# Substitutions in a minibinder against AF_0758

The target was the uncharacterized protein AF_0758 from Archaeoglobus fulgidus.

Target sequence: NTMTEDMKRSVMSQSLEQSFKKIQYIIHSVSFGEVPSQAVEIELQGGTLTLDKSDPEFIVAFVNYTETNPSNLPCGRVPNSVPLCINLSTGRLYTACTHTGYNFSACTLNHTIGKIVYRYKDWFLTLEAGSVFSKYSNQDYSKLLYEPRILYNATLSTPGKRFLVMTIPLLDGELSIGGSGRFRFVLNEGNSNVSLISVSNLGQDFNDAYVILRGTENKDAWCRFFERSGDVFNTTLDDTKTSYRRCSNSENAMASIKLSNVHEIIVIFRQVLFST

Starting binder sequence: SDRYEIRVRTNDPYLARIIVLEIQYLAYNMGYEVTIVIEGDEVRIRFRGDPDELEEFLDAIRYIAQGFARRLAWYLGKPTPEITVTVHTEDS

Here is the predicted structure of the unmutated complex.
């Protein structure tokens, strides 16, 4: 009965989506709450849930378009950054720059942040960078269900000041479960990496800053999030000073945004460890 | 319903910015519409509701602000800033 199967899939998807919302909340609680460890129970309903530590990469890059040697950049002004060459077309990082096309010297904050993926037949739920996405394998786009903890706003303080706050979980540990029934795993707090950047103190040694996700299956949804600006991220605040709006190259599974007129940036990478 | 302004003095401008994000999330989840302004290290939240709703919102705000103060101070190697939460009724 096709109608009964459609109803079962709808109930299953709603249940799994709610489970991912709970996981998102618990990741945030373990990172910033008073709870260093918390157990999660989930009904997998015949699907699989795995931690993939290989993708995506999350990159914050402060770029100098004319410097040919990344080692000459004053990366001490960007706490925890590494001088690297970045290809702005692909998001790929190199130790040496050949300044051809889109390859530029940058001070970079770069982490492979991982993702957890639930799969049932042609349906995927993914949690990456604190966000939850839904995608069917026969579609080229994905749906953002639950947004990341990212705030970009120019109007929350005295005039003209703009800030960006990003809390990005780094997913590590072990998770590979699947089947029918109820499964349990534990989330534990891990190490953190905090960078506070006063953009005005970077001076003229840097031209632009970028936020890039590379290796994501959800690049179109990330792009819509970066461009939407609604309650959490507002890219329209600089109509005359232009926030960067171009997102993603489909070849490279990348989503990126150039930051304009950002005065202060707080980036927190917090390791969260999965165990069974 | 009455109009209130909740003021969260953080004594740390970066903490104030982080708390705004969390308060926006909190208000959305509780079904409250708020207007939030940051002035230096102080977050000001305009809220309309009854006294019971106000107390519930205040308790949540205190919990969030104190938790982030400890965590951020620990991450940055700084003393935990003192957080003060006050409430004012709007007269005009």
């Amino acid at each position: 009965n096709t109608m009964t199967e459609d109803m079962k899939r709808s109930v299953m998807s709603q249940s799994l989506e709610q489970s991912f919302k709970k996981i998102q909340y618990i990741i945030h609680s373990v990172s910033f709450g008073e709870v260093p460890s918390q157990a999660v129970e989930i009904e997998l309903q015949g699907g699989t849930l795995t931690l993939d530590k290989s993708d995506p990469e999350f990159i914050v890059a402060f770029v100098n378009y004319t410097e040919t040697n990344p080692s000459n950049l004053p990366c001490g002004r960007v706490p925890n950054s590494v001088p690297l060459c970045i290809n702005l077309s692909t998001g790929r990082l190199y130790t040496a720059c050949t300044h051809t096309g889109y390859n530029f010297s940058a001070c970079t904050l770069n982490h492979t942040i991982g993702k957890i993926v639930y799969r049932y037949k042609d349906w995927f739920l993914t949690l990456e960078a604190g966000s939850v996405f839904s995608k069917y394998s026969n579609q080229d786009y994905s749906k953002l269900l639950y947004e990341p903890r990212i705030l970009y706003n120019a109007t929350l303080s005295t005039p003209g000041k703009r800030f960006l706050v990003m809390t990005i979980p780094l997913l590590d540990g072990e998770l590979s479960i699947g089947g029918s029934g109820r499964f349990r795993f534990v989330l534990n707090e891990g190490n953190s990496n905090v960078s506070l950047i006063s953009v005005s103190n970077l001076g003229q040694d840097f031209n632009d800053a970028y936020v890039i996700l590379r290796g994501t299956e959800n690049k179109d949804a990330w792009c819509r999030f970066f461009e939407r600006s609604g309650d959490v991220f507002n890219t329209t605040l600089d109509d005359t000073k232009t926030s960067y709006r171009r997102c993603s190259n489909s070849e490279n599974a990348m989503a990126s945004i150039k930051l304009s007129n950002v005065h202060e940036i707080i980036v927190i990478f917090r390791q969260v460890l999965f165990s069974t | 319903s009455d109009r209130y302004e909740i003021r969260v003095r953080t004594n740390d401008p970066y903490l104030a910015r982080i708390i705004v994000l969390e308060i926006q999330y909190l208000a959305y989840n509780m079904g409250y519409e708020v207007t939030i302004v940051i002035e230096g290290d102080e977050v000001r939240i305009r809220f309309r509701g009854d006294p019971d709703e106000l107390e519930e919102f205040l308790d949540a705000i205190r919990y969030i602000a104190q938790g982030f103060a400890r965590r951020l101070a620990w991450y940055l190697g700084k003393p935990t800033p003192e957080i003060t939460v006050t409430v004012h009724t709007e007269d005009s």

All structures were computer models, and effects on binding were predicted from them rather than measured.

## 1. Valine 20 to tryptophan

In the valine 20 to tryptophan mutant, predicted recognition of the target was probably poorer than in the starting design, which remained the reference. Neither binder could be placed reliably on the target, so contacts could not explain the effect of this bulkier residue in the first helix.

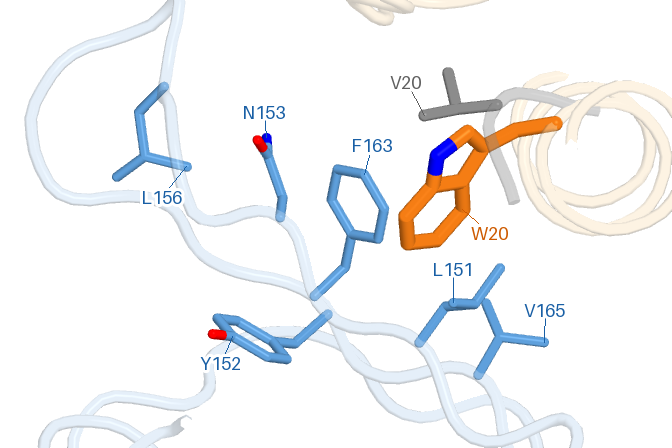
Valine 20 (gray) to tryptophan (orange), with target residues in blue, including Leu151, Leu156 and Phe163. The close-ups each come from a single predicted structure, whose polar contacts are dashed; the description keeps to bonds found in a majority of the models.

## 2. Isoleucine 18 to tyrosine

With isoleucine 18 changed to tyrosine, the binder was predicted to bind much like the reference. Exchanging a branched aliphatic side chain for an aromatic one in the first helix left the binding mode unresolved, and the substitution was dropped.

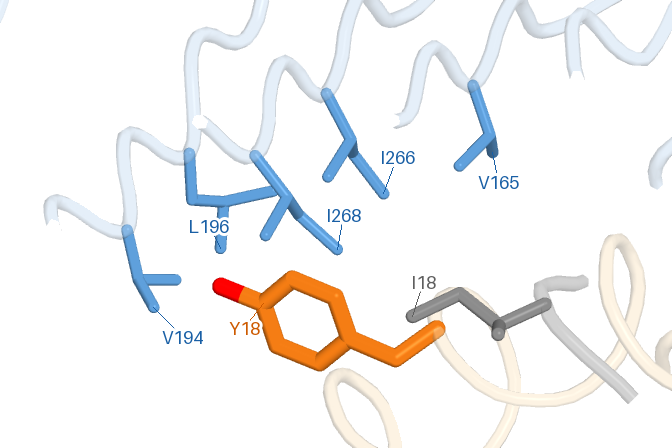
Isoleucine 18 to tyrosine, with target Val165, Ile266 and Ile268.

## 3. Valine 20 to alanine

The binder carrying valine 20 to alanine far outperformed the reference in predicted binding and replaced it. The complex now had a defined arrangement, in which Ala20 only grazed target Leu151. Together with the tryptophan result, this suggested that the helix needed a small residue here to settle against the target.

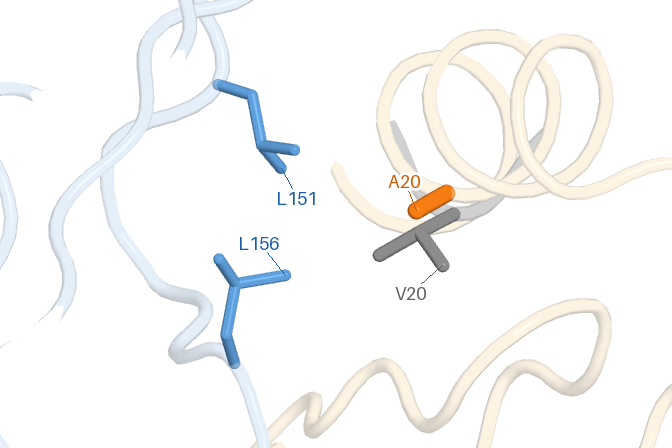
Valine 20 to alanine, with target Leu151 and Leu156.

## 4. Asparagine 29 to phenylalanine

For the asparagine 29 to phenylalanine mutant, modelled binding was essentially unchanged, and the reference stood. Asn29, in the first helix, had no stable partner, whereas the new ring lay against target Lys21. Elsewhere, the binder gained hydrogen bonds to target Asn153 and Ser31 but lost packing against Ile266, Leu156 and His28, changes that may have cancelled out.

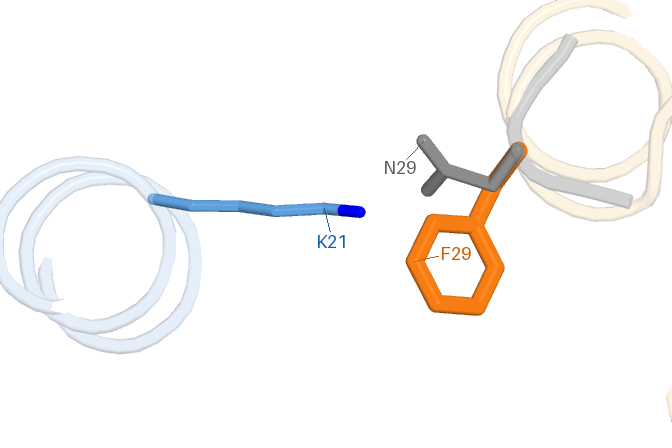
Asparagine 29 to phenylalanine, with target Lys21.

## 5. Asparagine 29 to threonine

Carrying asparagine 29 to threonine, the binder was expected to bind about as well as the reference, which was retained. Like asparagine, the short, neutral threonine made no persistent contact with the target. New contacts elsewhere, including binder Tyr25 against target Pro148, brought no evident benefit.

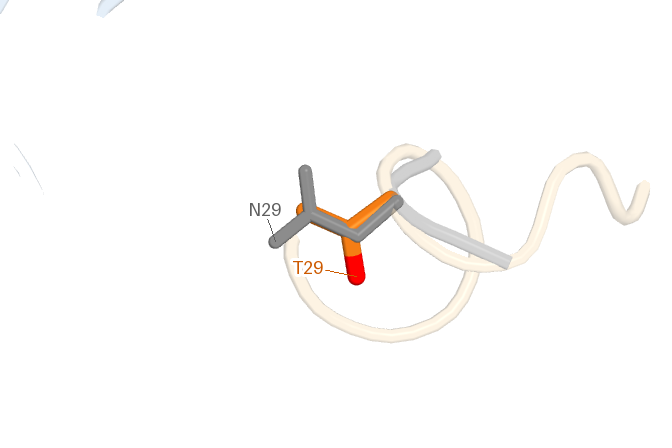
Asparagine 29 to threonine, with no target residue near enough to draw.

## 6. Leucine 21 to valine

In the leucine 21 to valine mutant, predicted recognition was far poorer than in the reference. Leu21 had reached from the first helix into a largely hydrophobic patch formed by target Arg149, Ile150, Leu151, Val165 and Met166. With valine, the binder had no reliable placement. The shorter, β-branched side chain probably failed to fill the patch and may also have suited the helix less well. Leucine was kept.

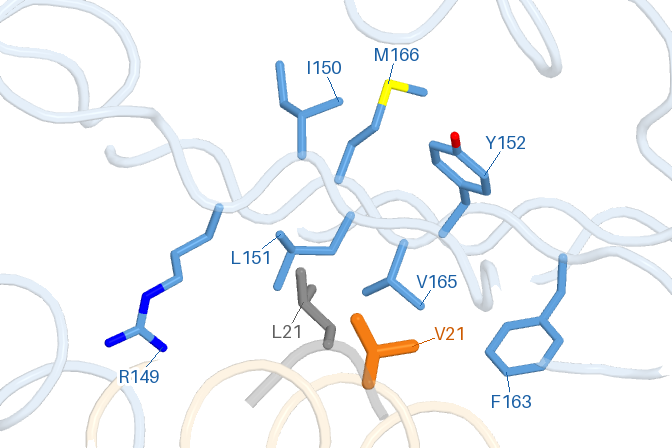
Leucine 21 to valine, with target Ile150, Leu151, Val165 and Met166.

## 7. Asparagine 29 to aspartate

With asparagine 29 changed to aspartate, the binder was predicted to hold the target slightly more tightly and became the reference. Asp29 formed a salt bridge with target Lys21, although binder Phe68 lost contact with target His28. Since neither phenylalanine nor threonine had helped, the small gain plausibly came from the negative charge.

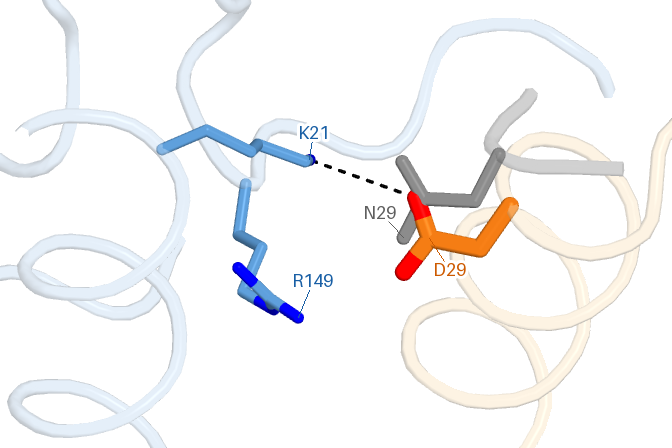
Asparagine 29 to aspartate, with target Lys21 and Arg149.

## 8. Leucine 76 to tyrosine

The binder carrying leucine 76 to tyrosine fell far short of the reference in computed binding and was set aside. Leu76, in the second helix, had rested on target Leu196, whereas tyrosine met Val194. The first helix's contacts also changed: Leu21 lost target Met166, and Glu22 lost its hydrogen bond to target His28. Accommodating the larger ring may therefore have disturbed the fit of both helices.

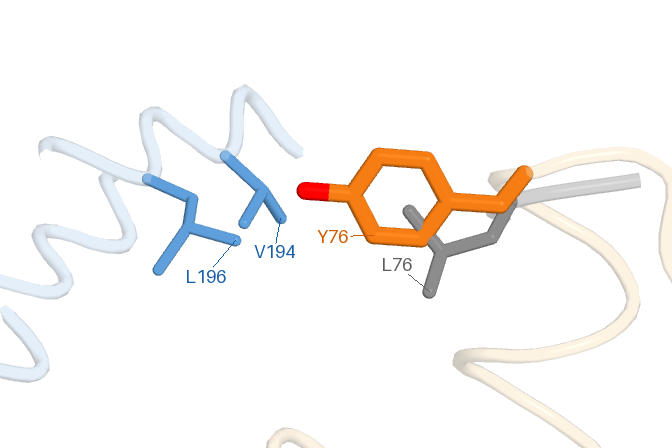
Leucine 76 to tyrosine, with target Val194 and Leu196.

## 9. Tyrosine 14 to tryptophan, isoleucine 18 to leucine, glycine 67 to arginine

For the mutant combining tyrosine 14 to tryptophan, isoleucine 18 to leucine and glycine 67 to arginine, the modelled interface bound far better, and all three substitutions entered the reference.

In the first helix, Tyr14 had contacted target Ser198 and Ile266, while the broader Trp14 covered Val199, Ser200, Glu264 and Ile266. Leu18 kept isoleucine's contact with target Ile268 and added Ile266. In the second helix, Gly67 had only brushed target Glu34, whereas Arg67 formed a backbone-to-backbone hydrogen bond with it. Binder Tyr28 also gained a hydrogen bond to the backbone of target Leu145, although binder Leu76 left target Leu196. Fuller hydrophobic packing and a steadier second helix were both plausible causes, but no substitution could be credited alone.

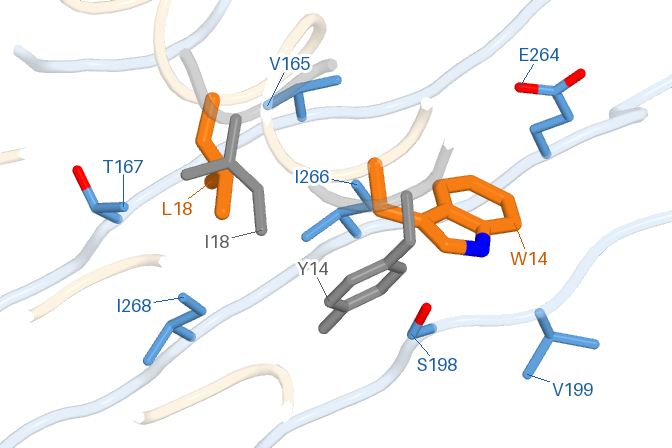
Tyrosine 14 to tryptophan and isoleucine 18 to leucine, with target Val199, Glu264, Ile266 and Ile268.

## 10. Tryptophan 14 to tyrosine, glutamate 22 to methionine, arginine 67 to glycine

Carrying tryptophan 14 to tyrosine, glutamate 22 to methionine and arginine 67 to glycine, the binder was predicted to bind far worse than the reference. It had no well-defined position and was discarded. Besides reversing two earlier substitutions, it removed the first-helix carboxylate that hydrogen-bonded to target His28, a role for which methionine is poorly suited. The individual costs could not be separated.

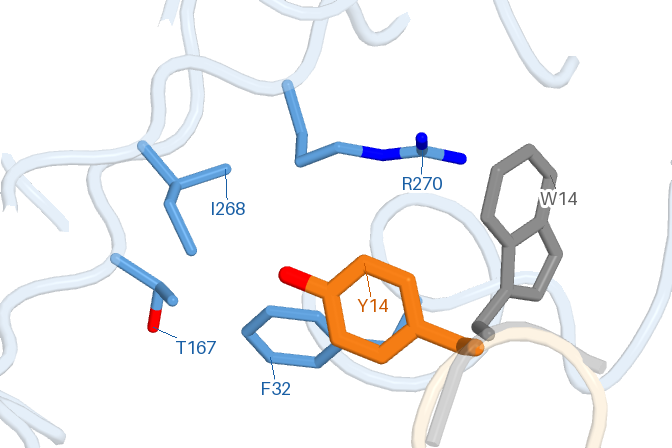
Tryptophan 14 to tyrosine, with the reference overlaid on the mutant's pose, and target Phe32, Thr167, Ile268 and Arg270.

## 11. Arginine 17 to tryptophan, isoleucine 38 to threonine, tyrosine 75 to isoleucine

In the mutant with arginine 17 to tryptophan, isoleucine 38 to threonine and tyrosine 75 to isoleucine, predicted recognition was far poorer. No dependable complex emerged, and the reference stood.

Arg17, in the first helix, had touched target Val165 and formed a salt bridge with Glu264. Ile38, in the second strand, had paired its backbone with target Thr155 and Ser157 while packing against Leu156 and Phe163. Tyr75, in the second helix, had lain among target Phe32, Val194, Ile268 and Arg270, hydrogen-bonding to Arg270 and the Ser31 backbone. Losing the charge, the hydrophobic bulk or the phenolic ring could each have contributed.

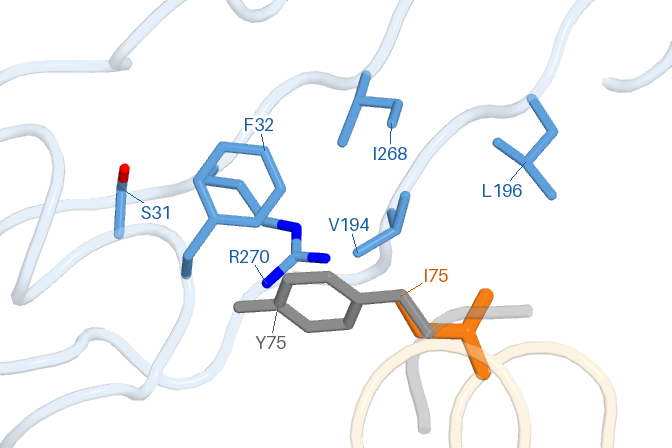
Tyrosine 75 to isoleucine, with target Ser31, Phe32, Val194 and Arg270.

## 12. Glutamate 22 to tryptophan, glutamine 24 to phenylalanine

With glutamate 22 changed to tryptophan and glutamine 24 to phenylalanine, the binder was expected to bind far more loosely, and neither substitution was kept. Binder Glu22 had hydrogen-bonded to target His28, and binder Gln24 to the target backbone at Ile150, Tyr152 and Asn153. The mutant could not be positioned with confidence, perhaps because bulky aromatics on the first helix could not reproduce these polar contacts. Either substitution might have been responsible.

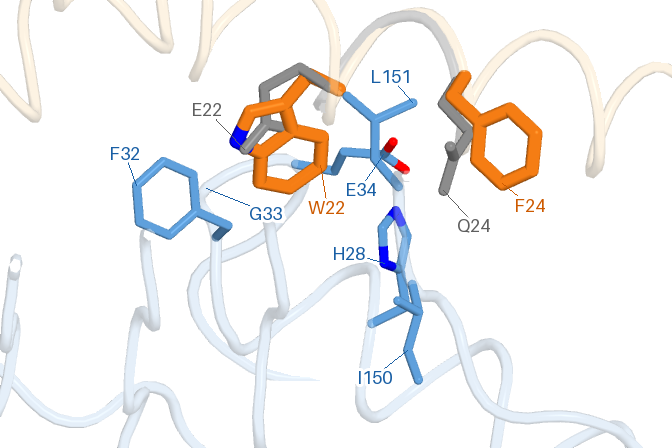
Glutamine 24 to phenylalanine and glutamate 22 to tryptophan, with the reference overlaid on the mutant's pose, and target His28, Phe32, Ile150 and Leu151.

## 13. Arginine 67 to alanine

The binder carrying arginine 67 to alanine roughly matched the reference in predicted binding and did not replace it. The backbone hydrogen bond with target Glu34 gave way to glancing contacts with Gly33 and Glu34, and binder Trp14 traded several partners for target Ser198. The arginine side chain thus appeared dispensable, pointing to positions 14 and 18, or simply the removal of flexible glycine, as the source of the ninth mutant's gain.

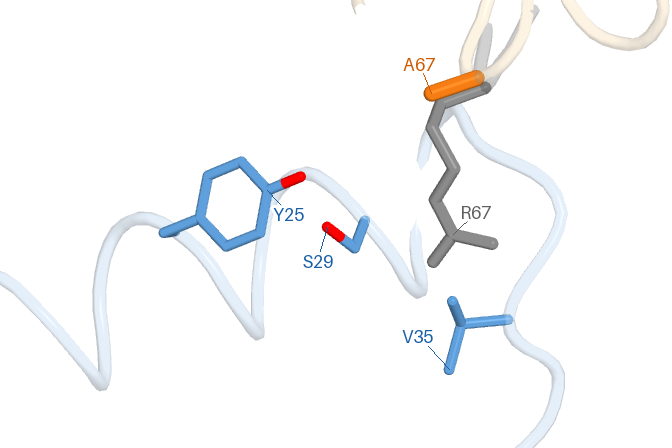
Arginine 67 to alanine, with target Tyr25, Ser29 and Val35.

## 14. Tryptophan 14 to tyrosine, tyrosine 28 to phenylalanine

For the mutant combining tryptophan 14 to tyrosine and tyrosine 28 to phenylalanine, the modelled interface bound far worse, and the reference was retained. Tyr14 hydrogen-bonded to target Ser198 and kept Ile266, but lost Val199, Ser200 and Glu264. Further along the helix, Tyr28 had hydrogen-bonded to the backbone of target Leu145 and Glu147 and lain against Tyr146 and Glu147. Phe28, lacking the hydroxyl, made no lasting contact. The binder also shifted on the target, suggesting that one or both residues had anchored the helix.

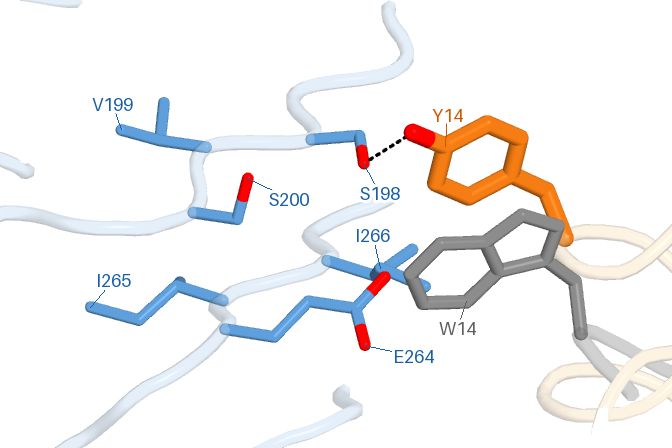
Tryptophan 14 to tyrosine, with target Ser198, Val199, Glu264 and Ile266.

## What the predictions favored

The best design was the ninth mutant, whose predicted binding far exceeded that of the start. It differed from the start by Trp14, Leu18, Ala20, Asp29 and Arg67.

Final sequence: SDRYEIRVRTNDPWLARLIALEIQYLAYDMGYEVTIVIEGDEVRIRFRGDPDELEEFLDAIRYIAQRFARRLAWYLGKPTPEITVTVHTEDS

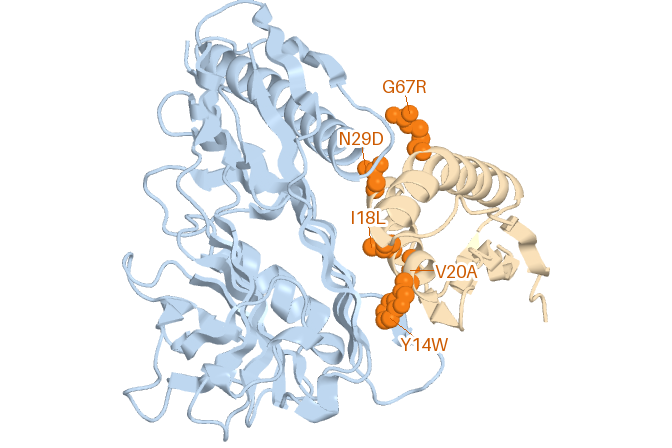
The final complex, with the target pale blue, the binder pale orange and side chains differing from the start as orange spheres.

The predictions favored a first helix with a small residue at position 20 and leucine at 21, facing the target around Leu151. An acid at 29, opposite target Lys21, helped slightly. Support for the other main contacts came from combined substitutions. Binder Trp14 and Leu18 covered target Ile266, Ile38 joined the second strand to the target, and Tyr75 set a hydrogen-bonding ring beside target Phe32. Binder Arg17, Glu22, Gln24 and Tyr28 supplied a salt bridge and hydrogen bonds.

Position 67 accepted arginine or alanine. The predictions disfavored valine or tryptophan at 20, valine at 21, tyrosine at 76, and combinations that replaced the binder's polar contacts with nonpolar side chains.